Engineering a nanobody against a Paenibacillus immunity 53 family protein

The surface covered by this nanobody lay mostly on the beta strands of its target, an immunity 53 family protein from Paenibacillus. It combined a patch of aromatic and small nonpolar side chains with several acidic ones and a few loop residues. All structures and binding effects described here were predicted by computer, not measured.

Target sequence: MLSLQNNVSKKEVDTLDTLKWLQTWYEQNCNGDWEHSNGVKIETVDNPGWYVEINLVETKLEYKCFDLKEIEKDEQNWYYCKVEDGVFHGAGGAGNLEEILICFKQWATEE

Starting nanobody sequence: QVQLQESGGGLVQPGGSLRLSCAASGTDSGLSRAGWYRQAPGKERELVASIFNGILTIYAESVEGRFTISRDNVKNTLYLQMNSLKPEDTAMYYCRDNRTGSWGQGTQVTVSS

The predicted pose of the binder on its target:
Amino acid sequence: MLSLQNNVSKKEVDTLDTLKWLQTWYEQNCNGDWEHSNGVKIETVDNPGWYVEINLVETKLEYKCFDLKEIEKDEQNWYYCKVEDGVFHGAGGAGNLEEILICFKQWATEE
Amino acid sequence: QVQLQESGGGLVQPGGSLRLSCAASGTDSGLSRAGWYRQAPGKERELVASIFNGILTIYAESVEGRFTISRDNVKNTLYLQMNSLKPEDTAMYYCRDNRTGSWGQGTQVTVSS
Repeated sequence: MLSLQNNVSKKEVDTLDTLKWLQTWYEQNCNGDWEHSNGVKIETVDNPGWYVEINLVETKLEYKCFDLKEIEKDEQNWYYCKVEDGVFHGAGGAGNLEEILICFKQWATEE
Repeated sequence: QVQLQESGGGLVQPGGSLRLSCAASGTDSGLSRAGWYRQAPGKERELVASIFNGILTIYAESVEGRFTISRDNVKNTLYLQMNSLKPEDTAMYYCRDNRTGSWGQGTQVTVSS
């Protein structure tokens, strides 16, 4: 799992980049206290689909504005993202987990 | 094959309230991912509110705090409670079962003095 930046195609870097970024973001917020009540939840739901919940309280993102994202490409390809009460919420179709996580990363890293 | 029937529209004064209903038939599990949309004359249909499996609700910014979406699993019915209505809420309101892509026929809401 060492750095692959030198030999990895751009597609592979983009795919791995979001998951590794999320792991790093989580690790950076762990301080012996925050992670006991906060964190990242990713779960399947029977619709079928994914639900993602990321606690932002006491992180640098807590008060960052988020414009609601609502994407309905078709009945199988859809996702929603919002921030409410210090929590990022994502939901999407069975094939749309990556879009939810990319949405979080892009929002979290934009100025 | 989902059949959707909206009701509850009508004429109301500014500041008034209406409750829209959407009854689903023709399936045993409709409306688990579903929403309300509206279309004013000369405009494109826009999202008003959407519900996903009781886990997540989303609202258009223009209606947040005033409208509430809910679902009754027993009656297989989707609701939109509309409070503090404004003239700009005037539109034909449609129910959609987002799992199947099925639409209802619509119910007119008119907010006028």

Numbering runs sequentially along each chain, not by an antibody scheme. Of the binder's three recognition loops, CDR2 laid Phe52, Ile55, Leu56 and Ile58 across the strands. Arg33 in CDR1 and Arg96 in CDR3 formed salt bridges with target Glu72. This design was the first running best, the parent on which each variant was built.

Judged against the running best, Asn53Lys conferred little change in predicted binding. This CDR2 position exchanged a hydrogen bond to target Asp46 for a salt bridge, but binder Arg96 lost its bridge to target Glu72, perhaps cancelling any gain.

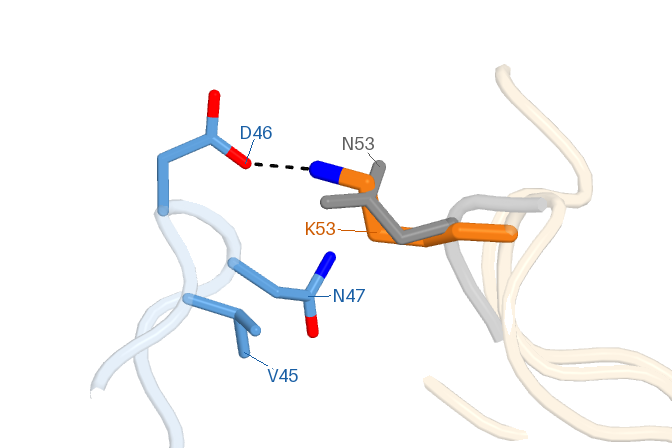
Asn53Lys near target Val45, Asp46 and Asn47, with the old side chain gray, the new one orange and target residues blue. Only one of the repeated predictions is pictured each time, with dashes for its possible hydrogen bonds; the discussion ignores those that don't recur across predictions.

With Arg33Leu + Ile58Leu + Asn98Val swapped in, the binder was predicted to be far weaker and could not be placed reliably. Leucine could reproduce neither the salt bridge of Arg33 nor its hydrogen bond to the backbone of target Glu75. That was a plausible cause, although the accompanying mutations may have contributed.

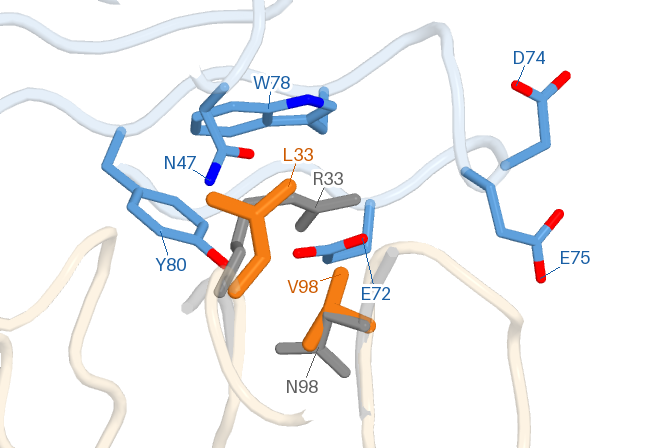
Arg33Leu and Asn98Val, laid onto the earlier pose, near target Glu72, Glu75 and Trp78.

For Asn53Gln + Leu56Ile + Thr57Asn, the binding outlook was likely negative. CDR2 positions 53 and 57 kept their hydrogen bonds. Ile56, which branches closer to the backbone than leucine, gained target Ala91 but lost Tyr80 and Lys82, suggesting a poorer fit. Binder Ser50 also lost its hydrogen bond to target Tyr80.

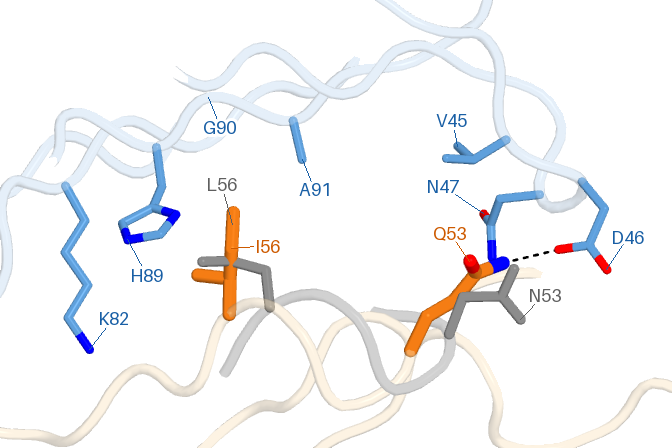
Leu56Ile and Asn53Gln with target Asp46, Lys82, His89 and Ala91.

Against the running best, Tyr59Phe likely tied on binding. With or without its hydroxyl, this CDR2 ring only grazed target Leu68. The hydrogen bond from binder Ser50 disappeared here too, at no evident cost.

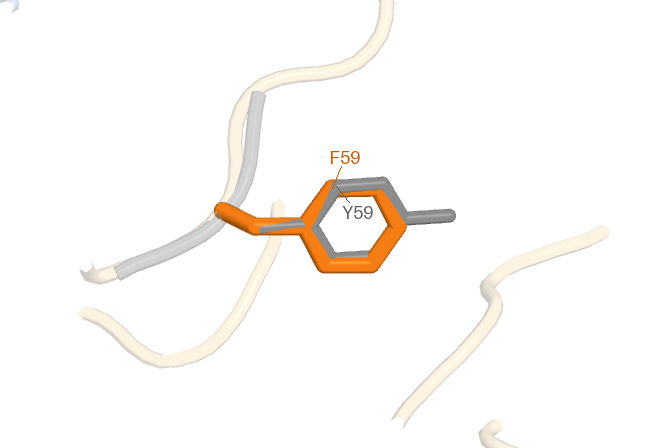
Tyr59Phe, with no target residue close enough to be drawn.

Upon Leu56Arg, the complex was predicted to form far less readily, and no dependable arrangement emerged. Leu56 had rested against target Tyr80, Lys82 and His89. Arginine presumably put a charge, costly to bury, into this packing site beside a lysine of the same sign.

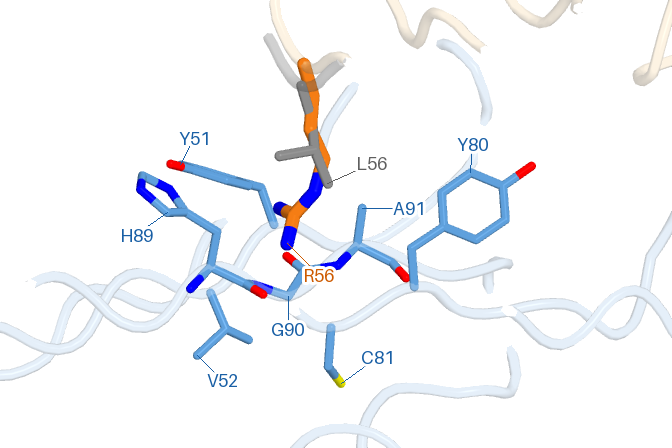
Leu56Arg, laid onto the earlier pose, among target Tyr51, Tyr80, Cys81 and His89.

Following Leu56Met, the binder was predicted to bind more strongly. Methionine kept the contacts of leucine and added target Cys81 and Ala91, although binder Asn53 lost its hydrogen bond to target Asp46. A flexible, unbranched, nonpolar chain probably followed the strand surface more closely. This variant became the running best.

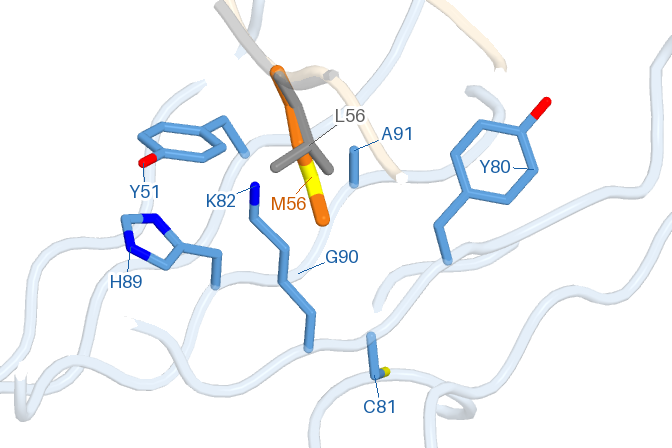
Leu56Met against target Tyr80, Cys81, Lys82, His89 and Ala91.

Judged against the running best, Ser32Asp + Phe52Tyr + Ile58Leu conferred improved predicted binding. Position 32 lost its hydrogen bond to target Asn47 and position 52 its contact with target Val45, while Leu58 added packing against target Lys82. Elsewhere, some polar contacts lapsed, but binder framework residue Tyr37 gained a hydrogen bond and packing with target Glu70. No one mutation could be credited, and all three were carried forward.

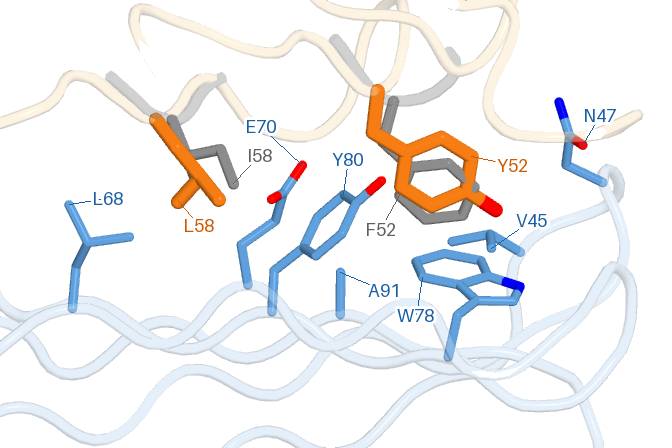
Phe52Tyr and Ile58Leu with target Asn47, Leu68, Glu70, Trp78 and Tyr80.

With Asn53Leu swapped in, the binder ended up weaker in the prediction. Asn53 had no lasting contact, whereas leucine reached target Val45, Asn47, Gly49, Trp78 and Ala91. However, the binder shifted and its Tyr37 left target Glu70, so the new packing may have come at the expense of the wider fit.

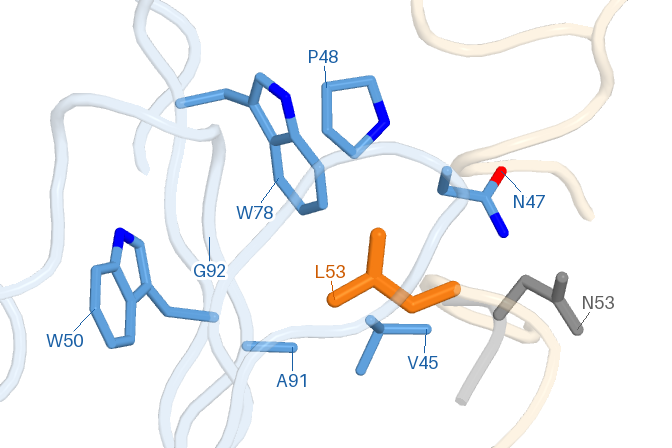
Asn53Leu, with the old binder laid onto the new pose, near target Val45, Asn47, Trp78 and Ala91.

The computed binding outlook for Asp32Asn + Ile55Leu + Arg96Gly was strongly negative. Asn32 settled against target Asn47, but Leu55 lost target Val45, and glycine removed the slight contact of Arg96 with target Glu72. Binder Tyr37 again parted from target Glu70. Lost packing and lost positive charge could both have mattered.

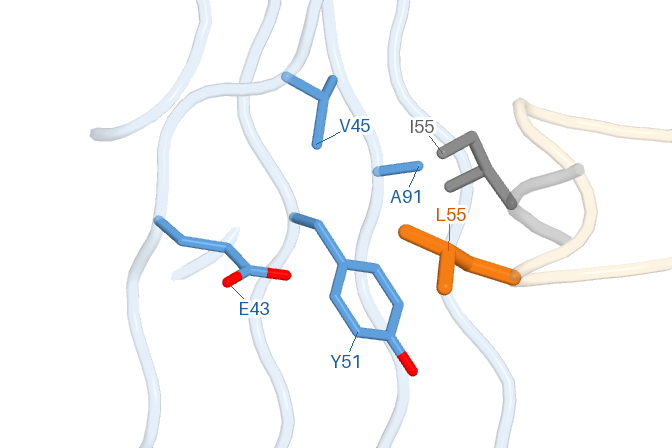
Ile55Leu near target Val45 and Tyr51.

Against the running best, Asp32Met + Arg33Gln + Ser50Gly likely lost heavily on binding, with no trustworthy placement on the target. Asp32 and Ser50 had made only glancing contacts, whereas Arg33 had paired with target Glu72 and lain against target Trp78 and Tyr80. Its replacement by a shorter, neutral side chain was the main suspect.

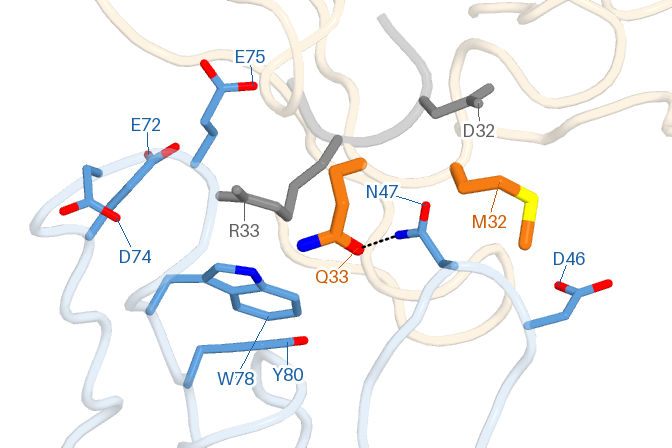
Arg33Gln and Asp32Met near target Asn47, Glu72, Trp78 and Tyr80.

Upon Tyr52Phe + Asn98Arg + Gly101Phe, the modelled complex formed far less readily. Phe52 regained target Val45. In CDR3, Arg98 formed salt bridges with target Glu70 and Glu72, and Phe101 met target Glu72 and Asp74. Meanwhile, binder framework residues Tyr37 and Leu47 both lost target Glu70. Arg98 may have competed with them, but the contacts did not readily explain so large a loss.

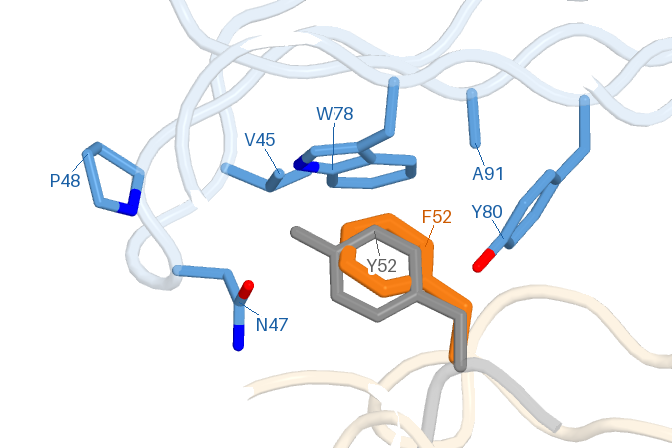
Tyr52Phe among target Val45, Asn47, Trp78 and Ala91.

Following Asn98His, the binder was expected to bind more weakly. Asn98 had packed against target Glu72, while histidine merely brushed target Tyr80. The binder moved and its Tyr37 lost target Glu70, suggesting that the larger side chain was poorly accommodated.

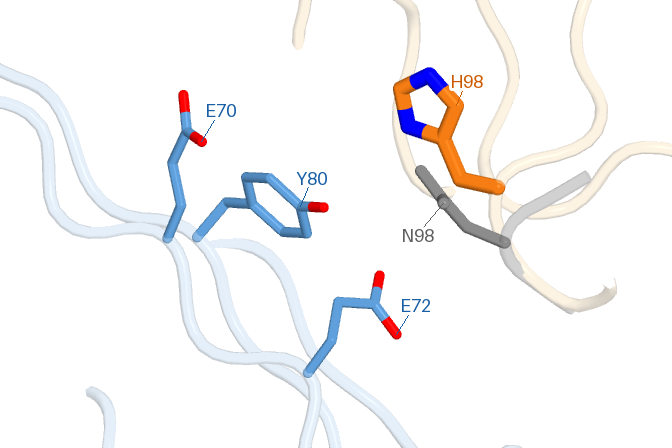
Asn98His near target Glu70, Glu72 and Tyr80.

Judged against the running best, Arg96Val conferred greatly diminished predicted binding. Only a faint contact with target Glu72 disappeared, too little to explain the result. Because charges attract without touching, this arginine may have served to complement the acidic surface nearby, which would also fit the variant containing Arg96Gly.

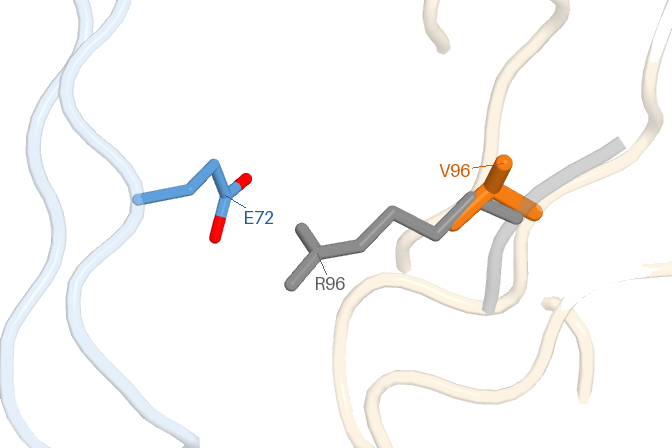
Arg96Val beside target Glu72.

Swapping in Ser29Asn + Tyr52Thr + Gly54Asp gave a weaker predicted binder. Positions 29 and 54 had no persistent target contact before or after. Tyr52 had packed against target Asn47, Trp78 and Ala91, but the small, polar threonine only skimmed that area, a likely source of the loss. Binder Met56 also lost target Cys81 and Lys82.

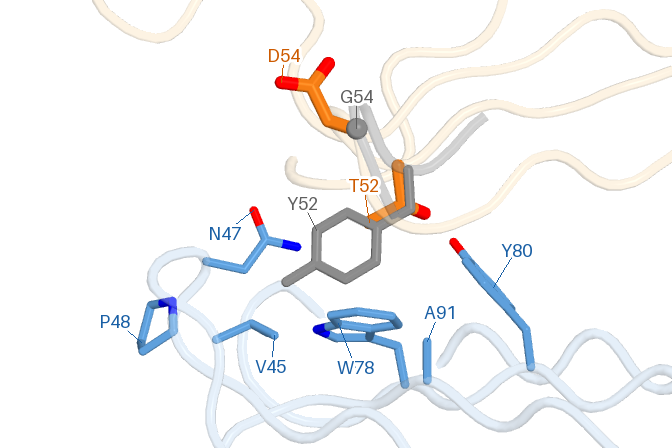
Tyr52Thr and Gly54Asp with target Asn47, Trp78, Tyr80 and Ala91.

For Gly101Met, the binding outlook was likely neutral. Methionine gave this CDR3 position a contact with target Asp74 that glycine had lacked, but a nonpolar chain against a carboxylate probably offered little by itself.

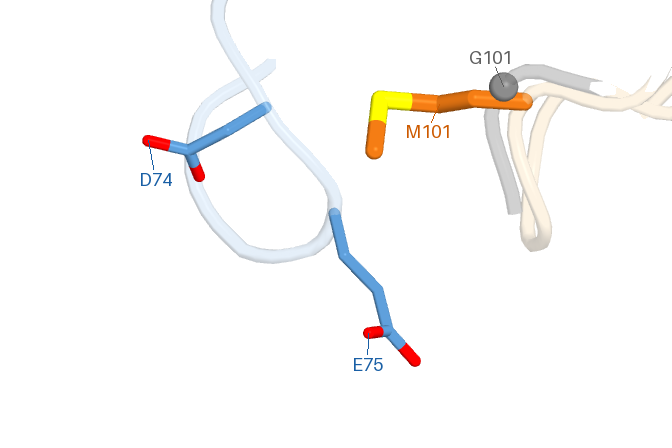
Gly101Met near target Asp74 and Glu75.

Against the running best, Arg33Asp + Leu58Ser + Arg96Tyr likely lost on binding by a wide margin, and its position on the target was uncertain. Two positive charges facing target Glu72 were removed, one of them reversed, and serine replaced a well-packed leucine. Any of these could have been damaging.

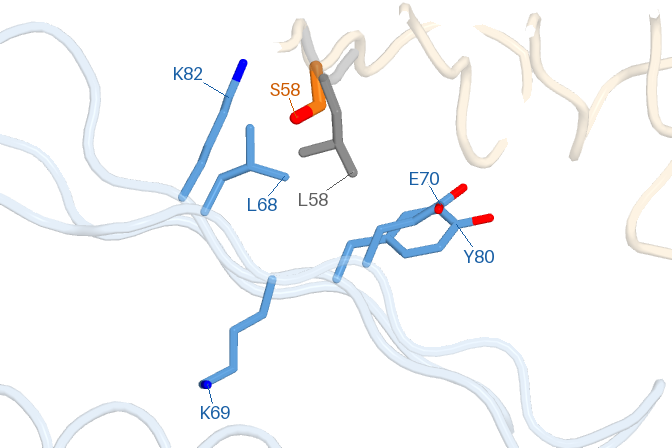
Leu58Ser, laid onto the earlier pose, near target Leu68, Glu70, Tyr80 and Lys82.

Upon Leu58Ala, the complex was predicted to form much less readily. Leucine had spanned target Leu68, Glu70, Tyr80 and Lys82, of which alanine reached only Leu68. Binder Tyr37 also lost its packing against target Glu70. A methyl group was apparently too small to fill this site.

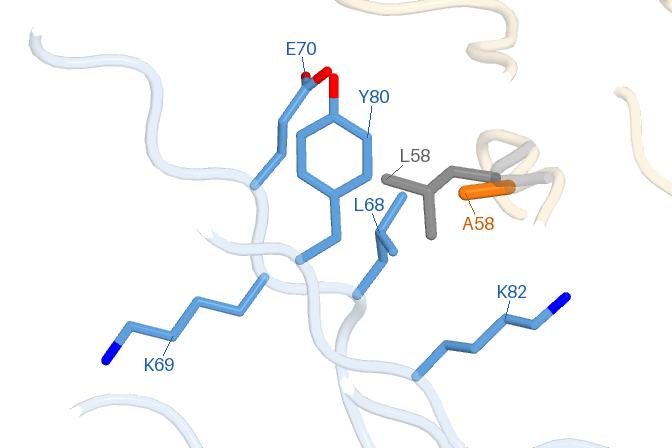
Leu58Ala among target Leu68, Glu70, Tyr80 and Lys82.

Following Tyr52Ile, the binder was computed to bind about as strongly as before. Isoleucine kept target Trp78 and exchanged target Asn47 and Ala91 for Tyr80. Together with the threonine variant, this suggested that position 52 needed nonpolar bulk more than an aromatic ring. The running best retained tyrosine.

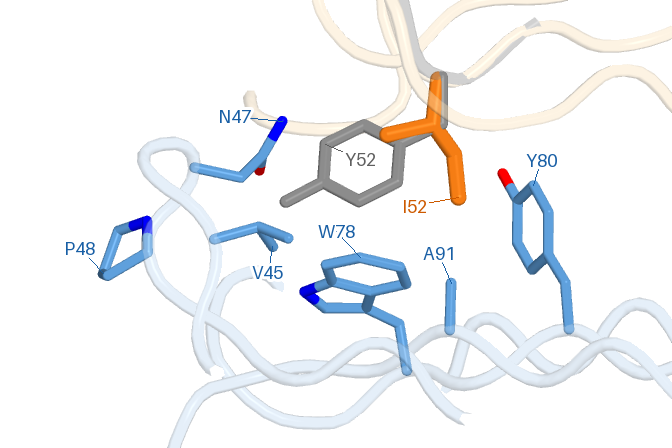
Tyr52Ile near target Asn47, Trp78, Tyr80 and Ala91.

Judged against the running best, Asn53Leu + Gly54Asp + Gly101Met conferred improved predicted binding. Leu53 gained target Asn47 and Met101 gained target Asp74, while Asp54 made no stable contact and binder Leu58 lost target Leu68. Alone, Asn53Leu had been unfavorable and Gly101Met neutral. Here leucine was accommodated without shifting the binder, perhaps because replacing Gly54 restrained the loop, although no variant isolated that effect. All three mutations were kept.

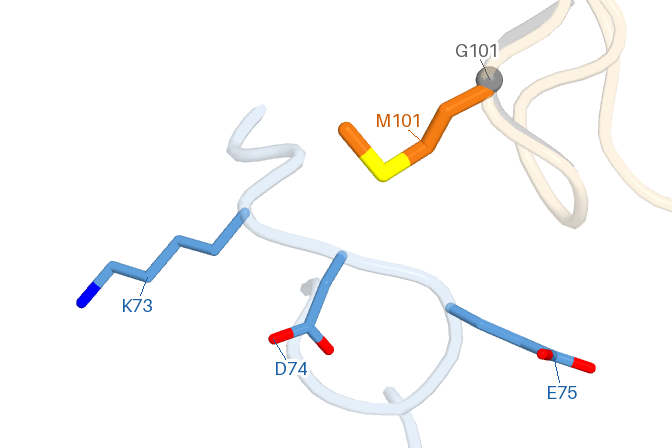
Gly101Met beside target Lys73, Asp74 and Glu75.

This variant was the best overall, differing from the start by Ser32Asp + Phe52Tyr + Asn53Leu + Gly54Asp + Leu56Met + Ile58Leu + Gly101Met. It was predicted to bind far better than the starting nanobody, through a confidently modelled interface.

Final nanobody sequence: QVQLQESGGGLVQPGGSLRLSCAASGTDSGLDRAGWYRQAPGKERELVASIYLDIMTLYAESVEGRFTISRDNVKNTLYLQMNSLKPEDTAMYYCRDNRTMSWGQGTQVTVSS

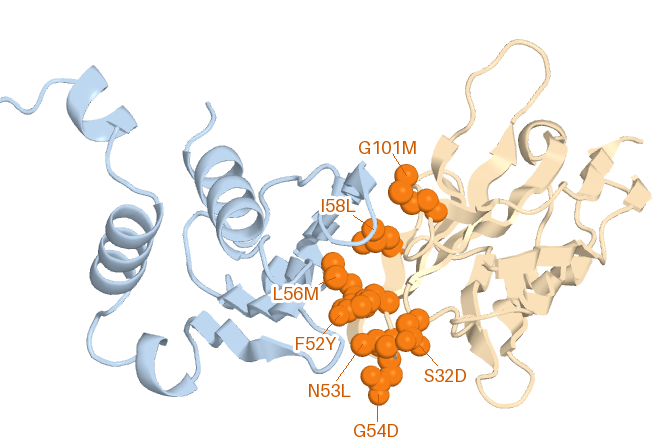
The whole final complex, with the target pale blue, the binder pale orange and side chains that differ from the start as orange spheres.

The predictions favored a binder whose CDR2 covered the target strands with sizeable, largely nonpolar side chains. Methionine suited position 56, against target Tyr80, Cys81, Lys82 and His89. Leucine served at 58, and either tyrosine or isoleucine at 52, beside target Trp78. Binder Ile55 added packing, and Thr57 a backbone hydrogen bond to target Lys82. Leu53, Asp54 and Met101 were favored as a set.

Toward the target's acidic residues, the predictions favored keeping binder Arg96 and Arg33, though the latter was never mutated alone, together with a compact Asn98 and the contact between binder Tyr37 and target Glu70. They disfavored removing those arginines, placing a positive charge at 56, shrinking 58, and adding contacts at the price of the framework's hold on target Glu70.